Engineer: How does a nanobody grip a surface that mixes water-loving carboxylates with greasy side chains? The target is a DUF3850 domain-containing protein from Pseudomonas.

Target sequence: MRKFKLKFKYDADDMNPKTLETDRSIKVGDAVELEDGFWYGVMEIRILKRDIQLILSKSSQDAEEAKLVMMQLLSD

Starting nanobody: QVQLVESGGGLVQAGASLRLSCAASGSIFSSNIKAMGWYRQAPGKQRELVAAIINRSGATNYADSVKGRFTISRDRAKNMVYLQMNSLKPEDTAVYYCNFKIRDSVDVTSSWGQGTQVTVSS

The two are predicted to dock like this:
């Protein structure tokens, strides 16, 4: 199990999940499902001194939508 | 349109308990509610998050000043959120606002209640 810190580029909110624990390998461009039941594109992975941080895109209903929404936001 | 109605506030003495409730009116599916919670604002201070609960998982988060005294819960079937406030202190005096984070298509919006006054006398 790996633990990731989360940062929301578009949907930042005090109530968002703070971390993700998973045994998946995560890379930029992947989509991840969080505790809120929504999917988020991984826009960036930052290696911090004591943490690994995922920079997340907008929430979506499934993995394919999350990837498409993220790609659209990046091209804007 | 979602409207939120808080209830359960009032004037109590230090050490007492209160239970706040917040109900969402209007057509909303529970699956679109990401999170619910309570903020408070005392006169001359910034509004602060008191407690939050993630609707699907039930995971909770609390301000340090209320840990061990306040408990947030929700009823997913009724789209309700509750705040059980025990061992109240004068410092807890504030207007308490409930807030729902609701996903609408690809955007997340906040819905706010009008607030309910909690006053704790020494």
């Amino acid at each position: 199990m790996r633990k990731f810190k989360l940062k929301f580029k578009y949907d930042a909110d005090d109530m968002n999940p703070k971390t993700l624990e998973t045994d998946r390998s995560i890379k930029v461009g992947d989509a991840v499902e969080l505790e809120d039941g929504f999917w988020y594109g991984v826009m960036e992975i930052r290696i911090l001194k004591r943490d690994i941080q995922l920079i997340l895109s907008k929430s979506s209903q499934d993995a394919e939508e999350a990837k498409l929404v993220m790609m659209q936001l990046l091209s804007d | 349109q979602v409207q939120l109605v808080e209830s359960g506030g009032g004037l109590v003495q230090a050490g007492a308990s209160l239970r706040l409730s917040c109900a969402a009116s209007g057509s909303i599916f529970s699956s679109n509610i990401k999170a619910m919670g309570w903020y408070r604002q005392a006169p001359g201070k910034q509004r602060e998050l008191v407690a939050a609960i993630i609707n699907r998982s039930g995971a909770t988060n609390y301000a340090d000043s209320v840990k061990g005294r306040f408990t947030i819960s929700r009823d997913r079937a009724k789209n309700m959120v509750y705040l059980q406030m025990n061992s109240l202190k004068p410092e807890d005096t504030a207007v308490y606002y409930c807030n729902f984070k609701i996903r609408d298509s690809v955007d997340v919006t906040s819905s706010w209640g009008q607030g309910t006054q909690v006053t704790v006398s020494s």

Analyst: It has to bury the greasy groups without stranding charges. All structures and outcomes here are computational estimates, not measurements. Numbering is sequential along each chain, and residues are the nanobody's unless marked as the target's.

Engineer: In the first round, how do Ala59→Leu in CDR2 and Lys101→Arg in CDR3 look for binding?

Analyst: Poor; predicted binding deteriorates sharply. Lys101 originally lies against target Met15 and pairs with target Asp13, while Ala59 grazes target Glu35. The variant has no reliable pose to show what fails.

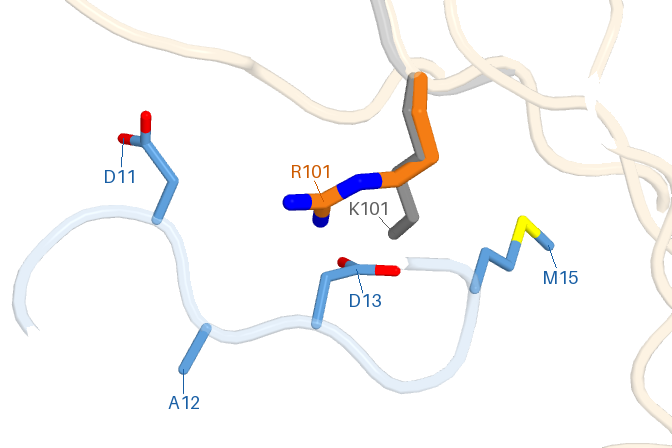
Lys101→Arg overlaid on the earlier pose, with the old side chain gray, the new orange, and target Asp11, Asp13 and Met15 blue. Dashes in these pictures mark polar contacts in a single prediction; only those that persist from model to model count as bonds in the text.

Engineer: Is the version with Ser31→Gly and Gly37→Asp, both in CDR1, a better binder than the running best?

Analyst: No, it is predicted to be far poorer, with no dependable pose. Ser31 and Gly37 only brush target Phe38 and Met15, respectively. A carboxylate beside that methionine may be costly.

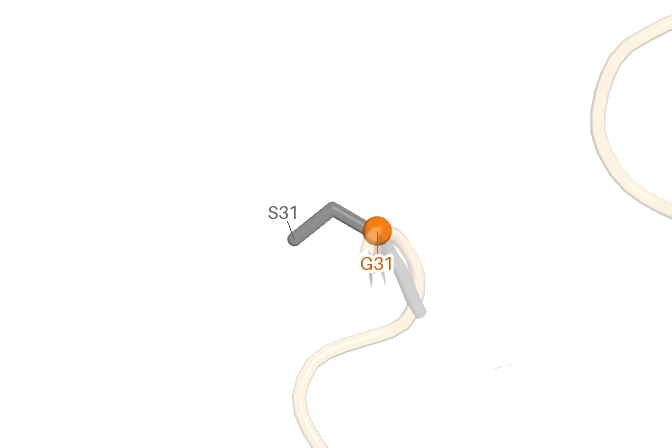
Ser31→Gly overlaid on the earlier pose, with no target residue near enough to draw.

Engineer: Can Ala52→Thr and Ser57→Asp in CDR2 be regarded as beneficial?

Analyst: No, they are modelled as very detrimental, leaving the placement uncertain. Threonine may crowd target Met15, where Ala52 rests, and aspartate may repel target Glu35, which Ser57 touches.

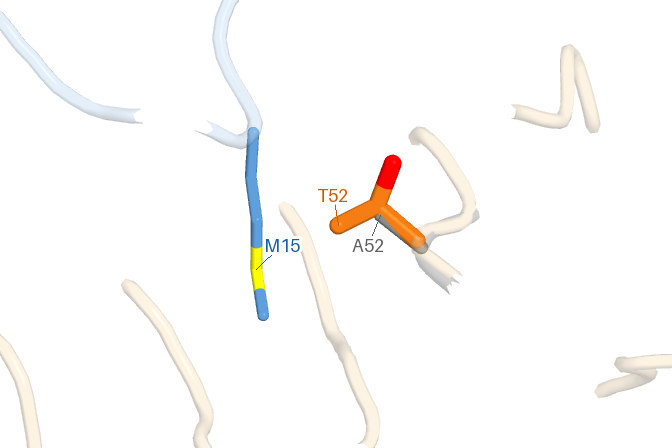
Ala52→Thr overlaid on the earlier pose beside target Met15.

Engineer: Do Arg56→Thr and Ser57→His in CDR2 make the association less stable?

Analyst: Yes, predicted stability falls. The new contacts are uncertain, but threonine cannot reproduce Arg56's salt bridge to target Glu33.

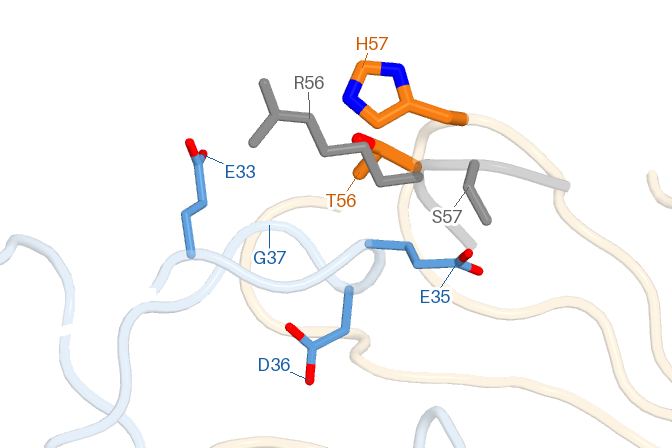
Arg56→Thr and Ser57→His near target Glu33, Glu35 and Asp36.

Engineer: How would Ile54→Tyr in CDR2 and Val106→Arg in CDR3 change the interaction?

Analyst: They are expected to strengthen it greatly, and both enter the running best. Tyr54 keeps isoleucine's packing against target Pro17 and Asp36, adds target Glu35, and hydrogen-bonds to the target's Met15 backbone. Arg106 hydrogen-bonds to target Gln72, whereas valine only skims the surface. Framework Tyr39 also gains a hydrogen bond to target Asp14. Neither substitution can claim the gain alone.

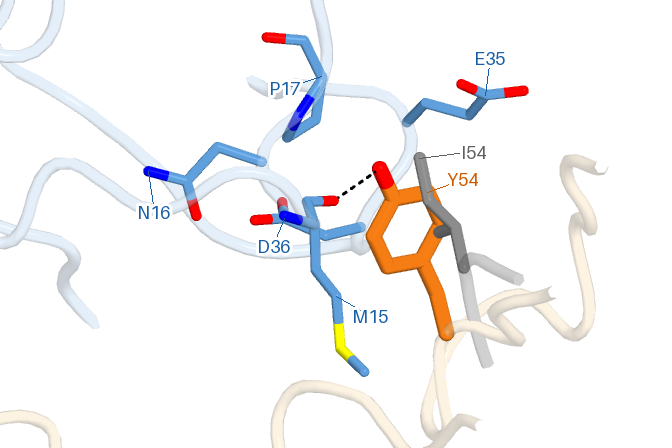
Ile54→Tyr among target Met15, Pro17, Glu35 and Asp36.

Engineer: How do Gly37→Ile and, in CDR3, Ser110→Tyr look?

Analyst: Poor; computed binding declines. Ile37 reaches target Met15, but Ala35 loses that contact and Tyr39 loses target Asp14, suggesting crowding. Tyr110 finds no lasting partner, where serine grazes target Asp13.

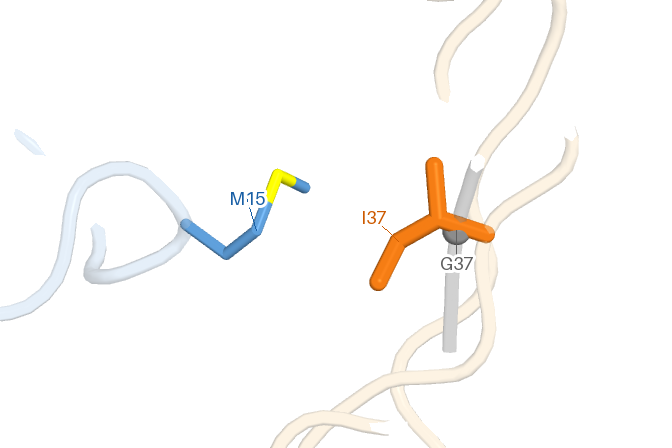
Gly37→Ile beside target Met15.

Engineer: Do Ala35→Phe in CDR1 and Ser57→Lys make a better binder?

Analyst: No, a much poorer one in the predictions. Phe35 spreads from target Met15 onto its neighbours, and Lys57 trades a hydrogen bond to the target's Glu35 backbone for a salt bridge with target Glu33. These richer contacts do not explain the drop.

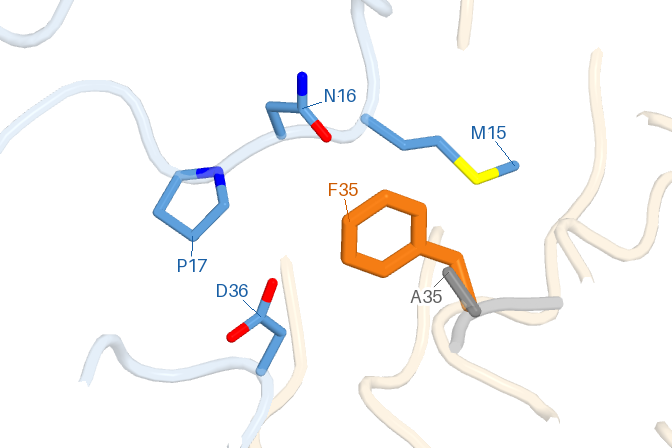
Ala35→Phe against target Met15, Asn16, Pro17 and Asp36.

Engineer: Are Lys34→Phe in CDR1, Ala59→Phe and Ser110→Asn beneficial?

Analyst: No, they are predicted to be highly detrimental. Phe34 gives up lysine's salt bridge to target Asp36 and hydrogen bond to target Tyr40. That probably outweighs Asn110's new hydrogen bond to target Asp13. Position 59 stays against target Glu35.

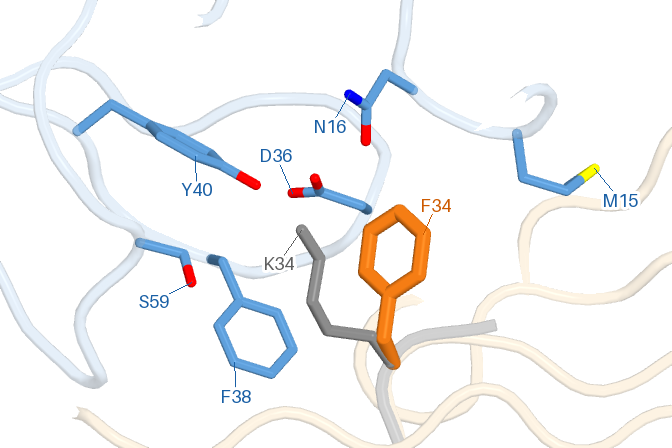
Lys34→Phe near target Asp36, Phe38 and Tyr40.

Engineer: Does Lys34→Asn, with Arg103→Gln and Asp107→Tyr in CDR3, destabilize the association?

Analyst: Yes, severely in the model, and no trustworthy pose emerges. The likely cost is removing the charges that pair with target Asp36, Glu65 and Lys58, respectively.

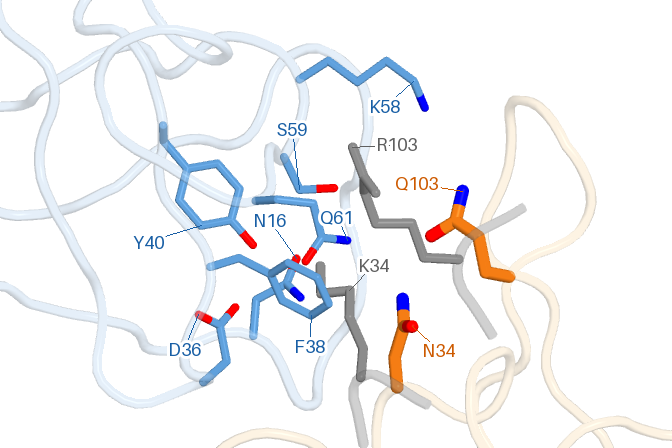
Arg103→Gln and Lys34→Asn near target Asp36, Phe38 and Ser59.

Engineer: How would Ser57→Arg and Arg103→Gly change the interaction?

Analyst: They are expected to weaken it greatly. Glycine abandons Arg103's hold on target Phe38, Ser59 and Glu65, and Lys34 loses its salt bridge. Arg57's new pairing with target Glu33 apparently cannot compensate.

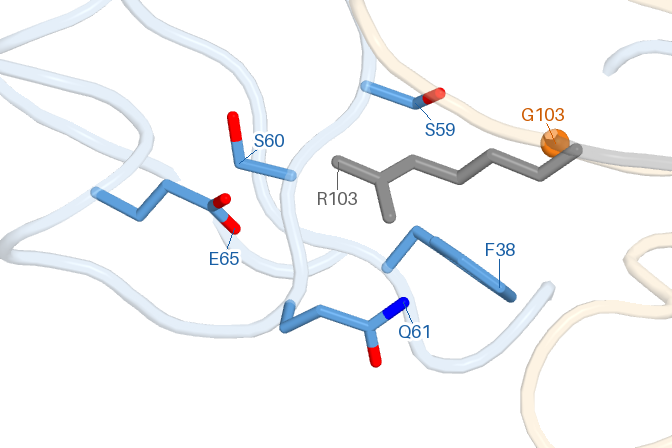
Arg103→Gly near target Phe38, Ser59 and Glu65.

Engineer: How do Ala35→Ile, Tyr54→Trp and, in CDR3, Val108→Gln look?

Analyst: Very poor; predicted binding falls steeply, with no credible pose. Ala35 and Tyr54 both meet target Met15, so larger replacements may not fit. Val108's packing against target Asp11 is also at stake.

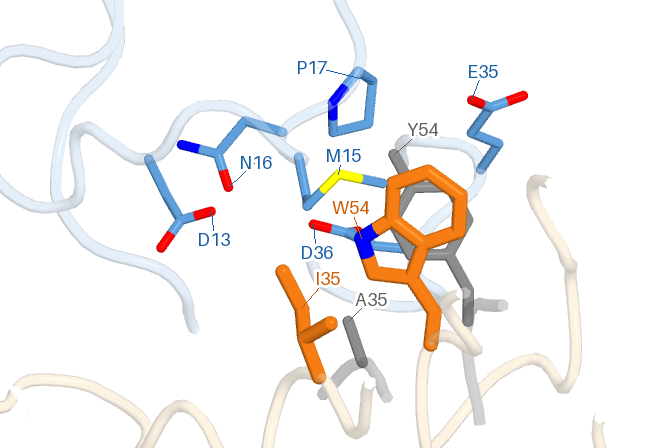
Tyr54→Trp and Ala35→Ile around target Met15, Pro17 and Asp36.

Engineer: Is the version with Tyr54→Asn and Arg56→Glu a better binder?

Analyst: No, it is computed to be far poorer and cannot be placed reliably. Asparagine lacks the ring's packing surface. Glutamate brings negative charge toward an acidic patch, where Arg56 now hydrogen-bonds to the target's Gly37 backbone and Gln61. Either could hurt.

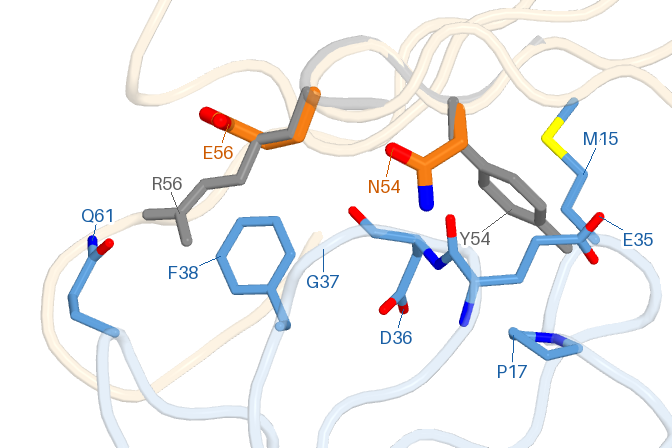
Tyr54→Asn and Arg56→Glu overlaid on the earlier pose near target Pro17, Gly37 and Gln61.

Engineer: Can Tyr54→Leu and Arg106→Trp be considered beneficial?

Analyst: No, the predicted effect is detrimental. Leu54 retains some packing but loses the hydrogen bond to target Met15, and Arg56 changes partners. Trp106 exchanges the bond to target Gln72 for contacts with target Lys58 and Val69.

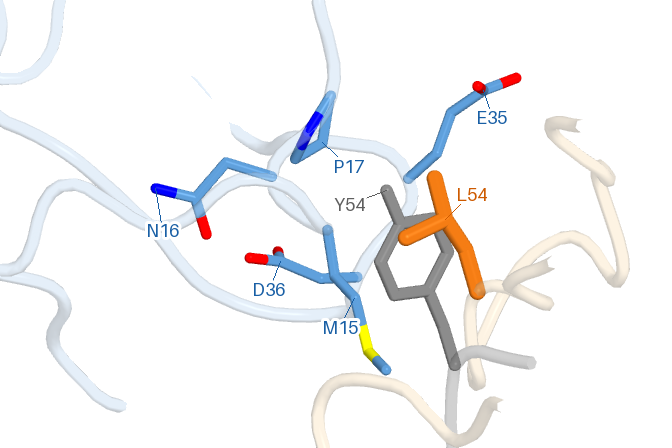
Tyr54→Leu beside target Met15, Pro17 and Glu35.

Engineer: Do Ser57→Thr and Asp107→Asn make the association less stable?

Analyst: No, modelled stability rises, and both join the running best. Thr57 preserves serine's hydrogen bond to the target's Glu35 backbone. Asn107 surrenders a salt bridge with target Lys58 but removes a negative charge near target Asp11, plausibly a worthwhile trade.

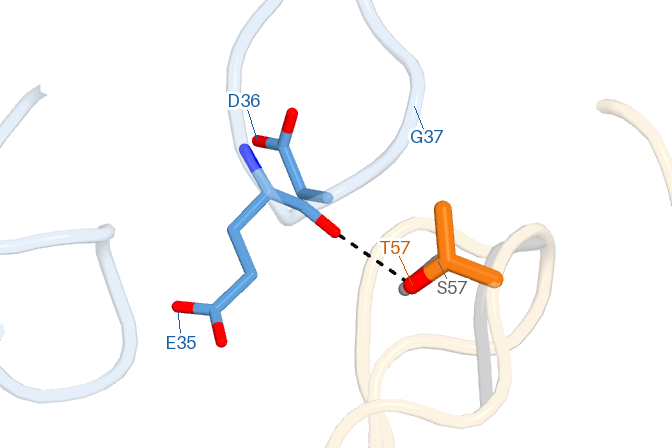
Ser57→Thr beside target Glu35, Asp36 and Gly37.

Engineer: How would Ala35→Leu and Arg56→Lys change the interaction?

Analyst: The prediction is a large weakening. Lys56 keeps arginine's contacts and Leu35 still meets target Met15, but Tyr39 loses target Asp14 and Met15. Leucine's bulk may push them apart.

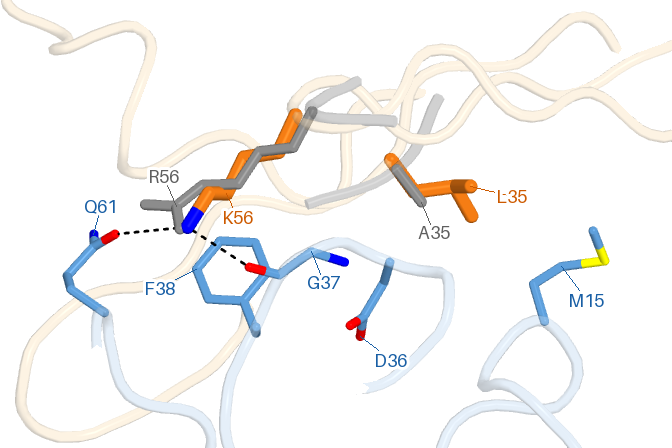
Arg56→Lys and Ala35→Leu near target Met15, Gly37 and Phe38.

Engineer: How do Ala52→Gly, Arg103→Lys and, in CDR3, Asp104→Arg look?

Analyst: Promising: predicted binding improves, and all three are carried forward. Gly52 eases away from target Met15. Lys103 keeps target Phe38 and the Ser59 backbone but drops the bridge to target Glu65, while Lys34 gains a hydrogen bond to target Ser59. Position 104 has no persistent contact either way. The contacts explain little, though added positive charge may suit this acidic site.

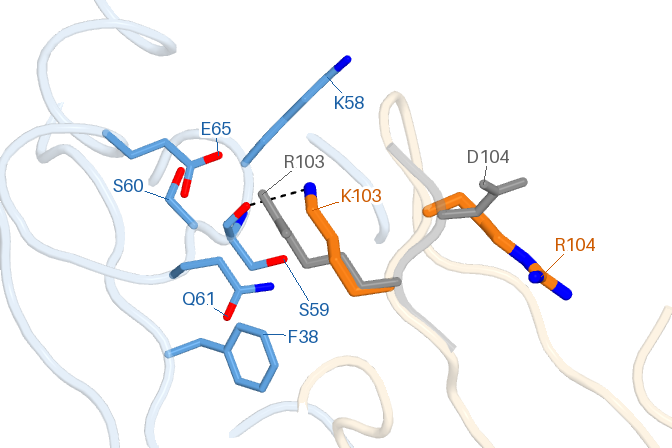
Arg103→Lys and Asp104→Arg with target Phe38, Ser59 and Glu65.

Engineer: Do Ser31→Arg, Arg56→Tyr and Thr57→Asn give a better binder?

Analyst: No, a far poorer one is predicted. Arg31 finds no partner, Asn57 keeps threonine's bond, and Tyr56 loses the hydrogen bonds to target Gly37 and Gln61. Lys34 also loses its bridge to target Asp36, which may deepen the fall.

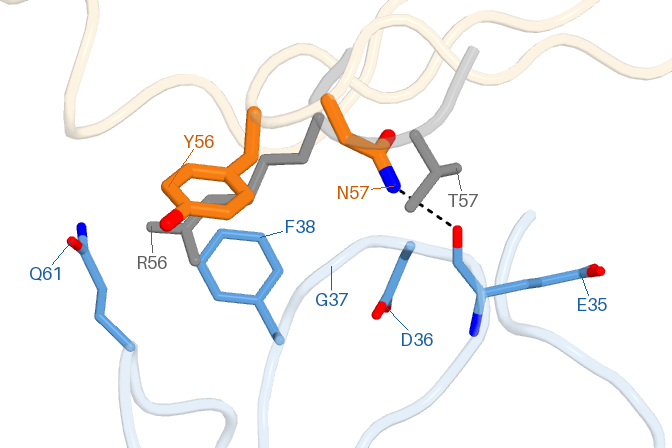
Arg56→Tyr and Thr57→Asn near target Glu35, Gly37 and Phe38.

Engineer: Are Tyr54→Phe and Arg56→Tyr beneficial for engagement?

Analyst: No, they are modelled as detrimental. Both rings lie against the target, but the hydrogen bonds to its Met15, Gly37 and Gln61 disappear, suggesting that packing alone is insufficient.

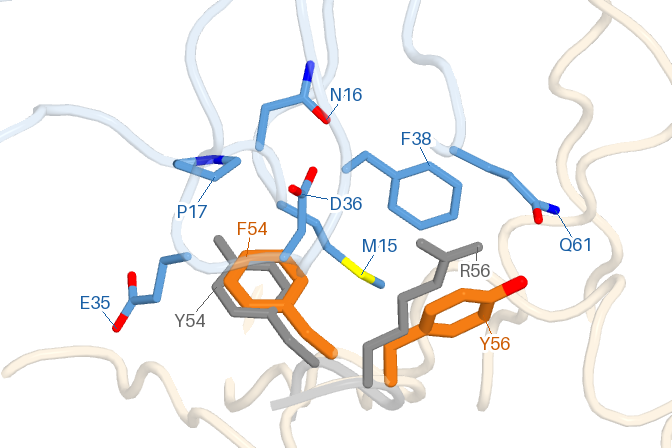
Tyr54→Phe and Arg56→Tyr near target Met15, Pro17 and Phe38.

Engineer: Do Lys101→His and Lys103→Gln make the association less stable?

Analyst: Yes, computed stability drops. His101 replaces the salt bridge to target Asp13 with a hydrogen bond, while Gln103 retains target Phe38 and Ser59. Losing positive charge may be the cause.

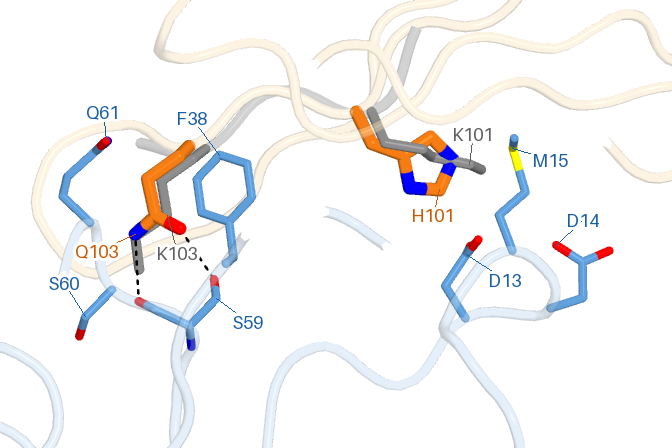
Lys103→Gln and Lys101→His near target Asp13, Met15, Phe38 and Ser59.

Engineer: Which design is best overall?

Analyst: The one from round sixteen, predicted to bind far better than the start. It carries Ala52→Gly, Ile54→Tyr, Ser57→Thr, Arg103→Lys, Asp104→Arg, Val106→Arg and Asp107→Asn.

Its sequence: QVQLVESGGGLVQAGASLRLSCAASGSIFSSNIKAMGWYRQAPGKQRELVAGIYNRTGATNYADSVKGRFTISRDRAKNMVYLQMNSLKPEDTAVYYCNFKIKRSRNVTSSWGQGTQVTVSS

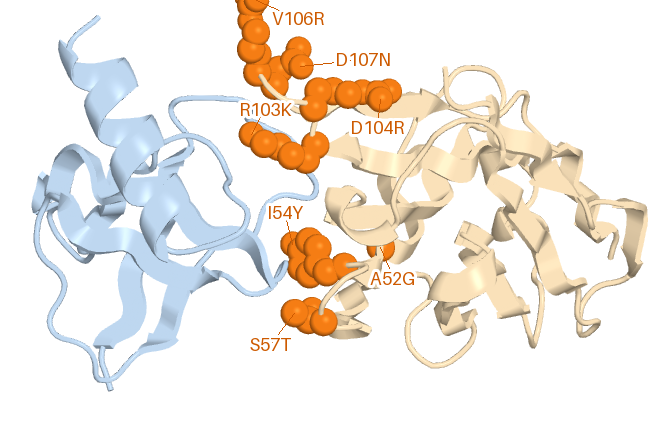
The final complex, with the target pale blue, the nanobody pale orange and the substituted side chains as orange spheres.

Engineer: What does this target want from a binder?

Analyst: The predictions favor surrounding target Met15 with Tyr39, Leu49 and a small Ala35, while Tyr54 supplies both a packing ring and a hydrogen bond. They favor Lys34 and Lys101 opposite target Asp36 and Asp13, long basic side chains at 56 and 103 that lie on target Phe38 and bond to the target's backbone, and a small hydroxyl residue at 57.

They disfavor bulk at 35 and 37, acids near the target's carboxylates, and trading hydrogen bonds for packing alone. Because every round combines substitutions, each single-position preference remains an inference.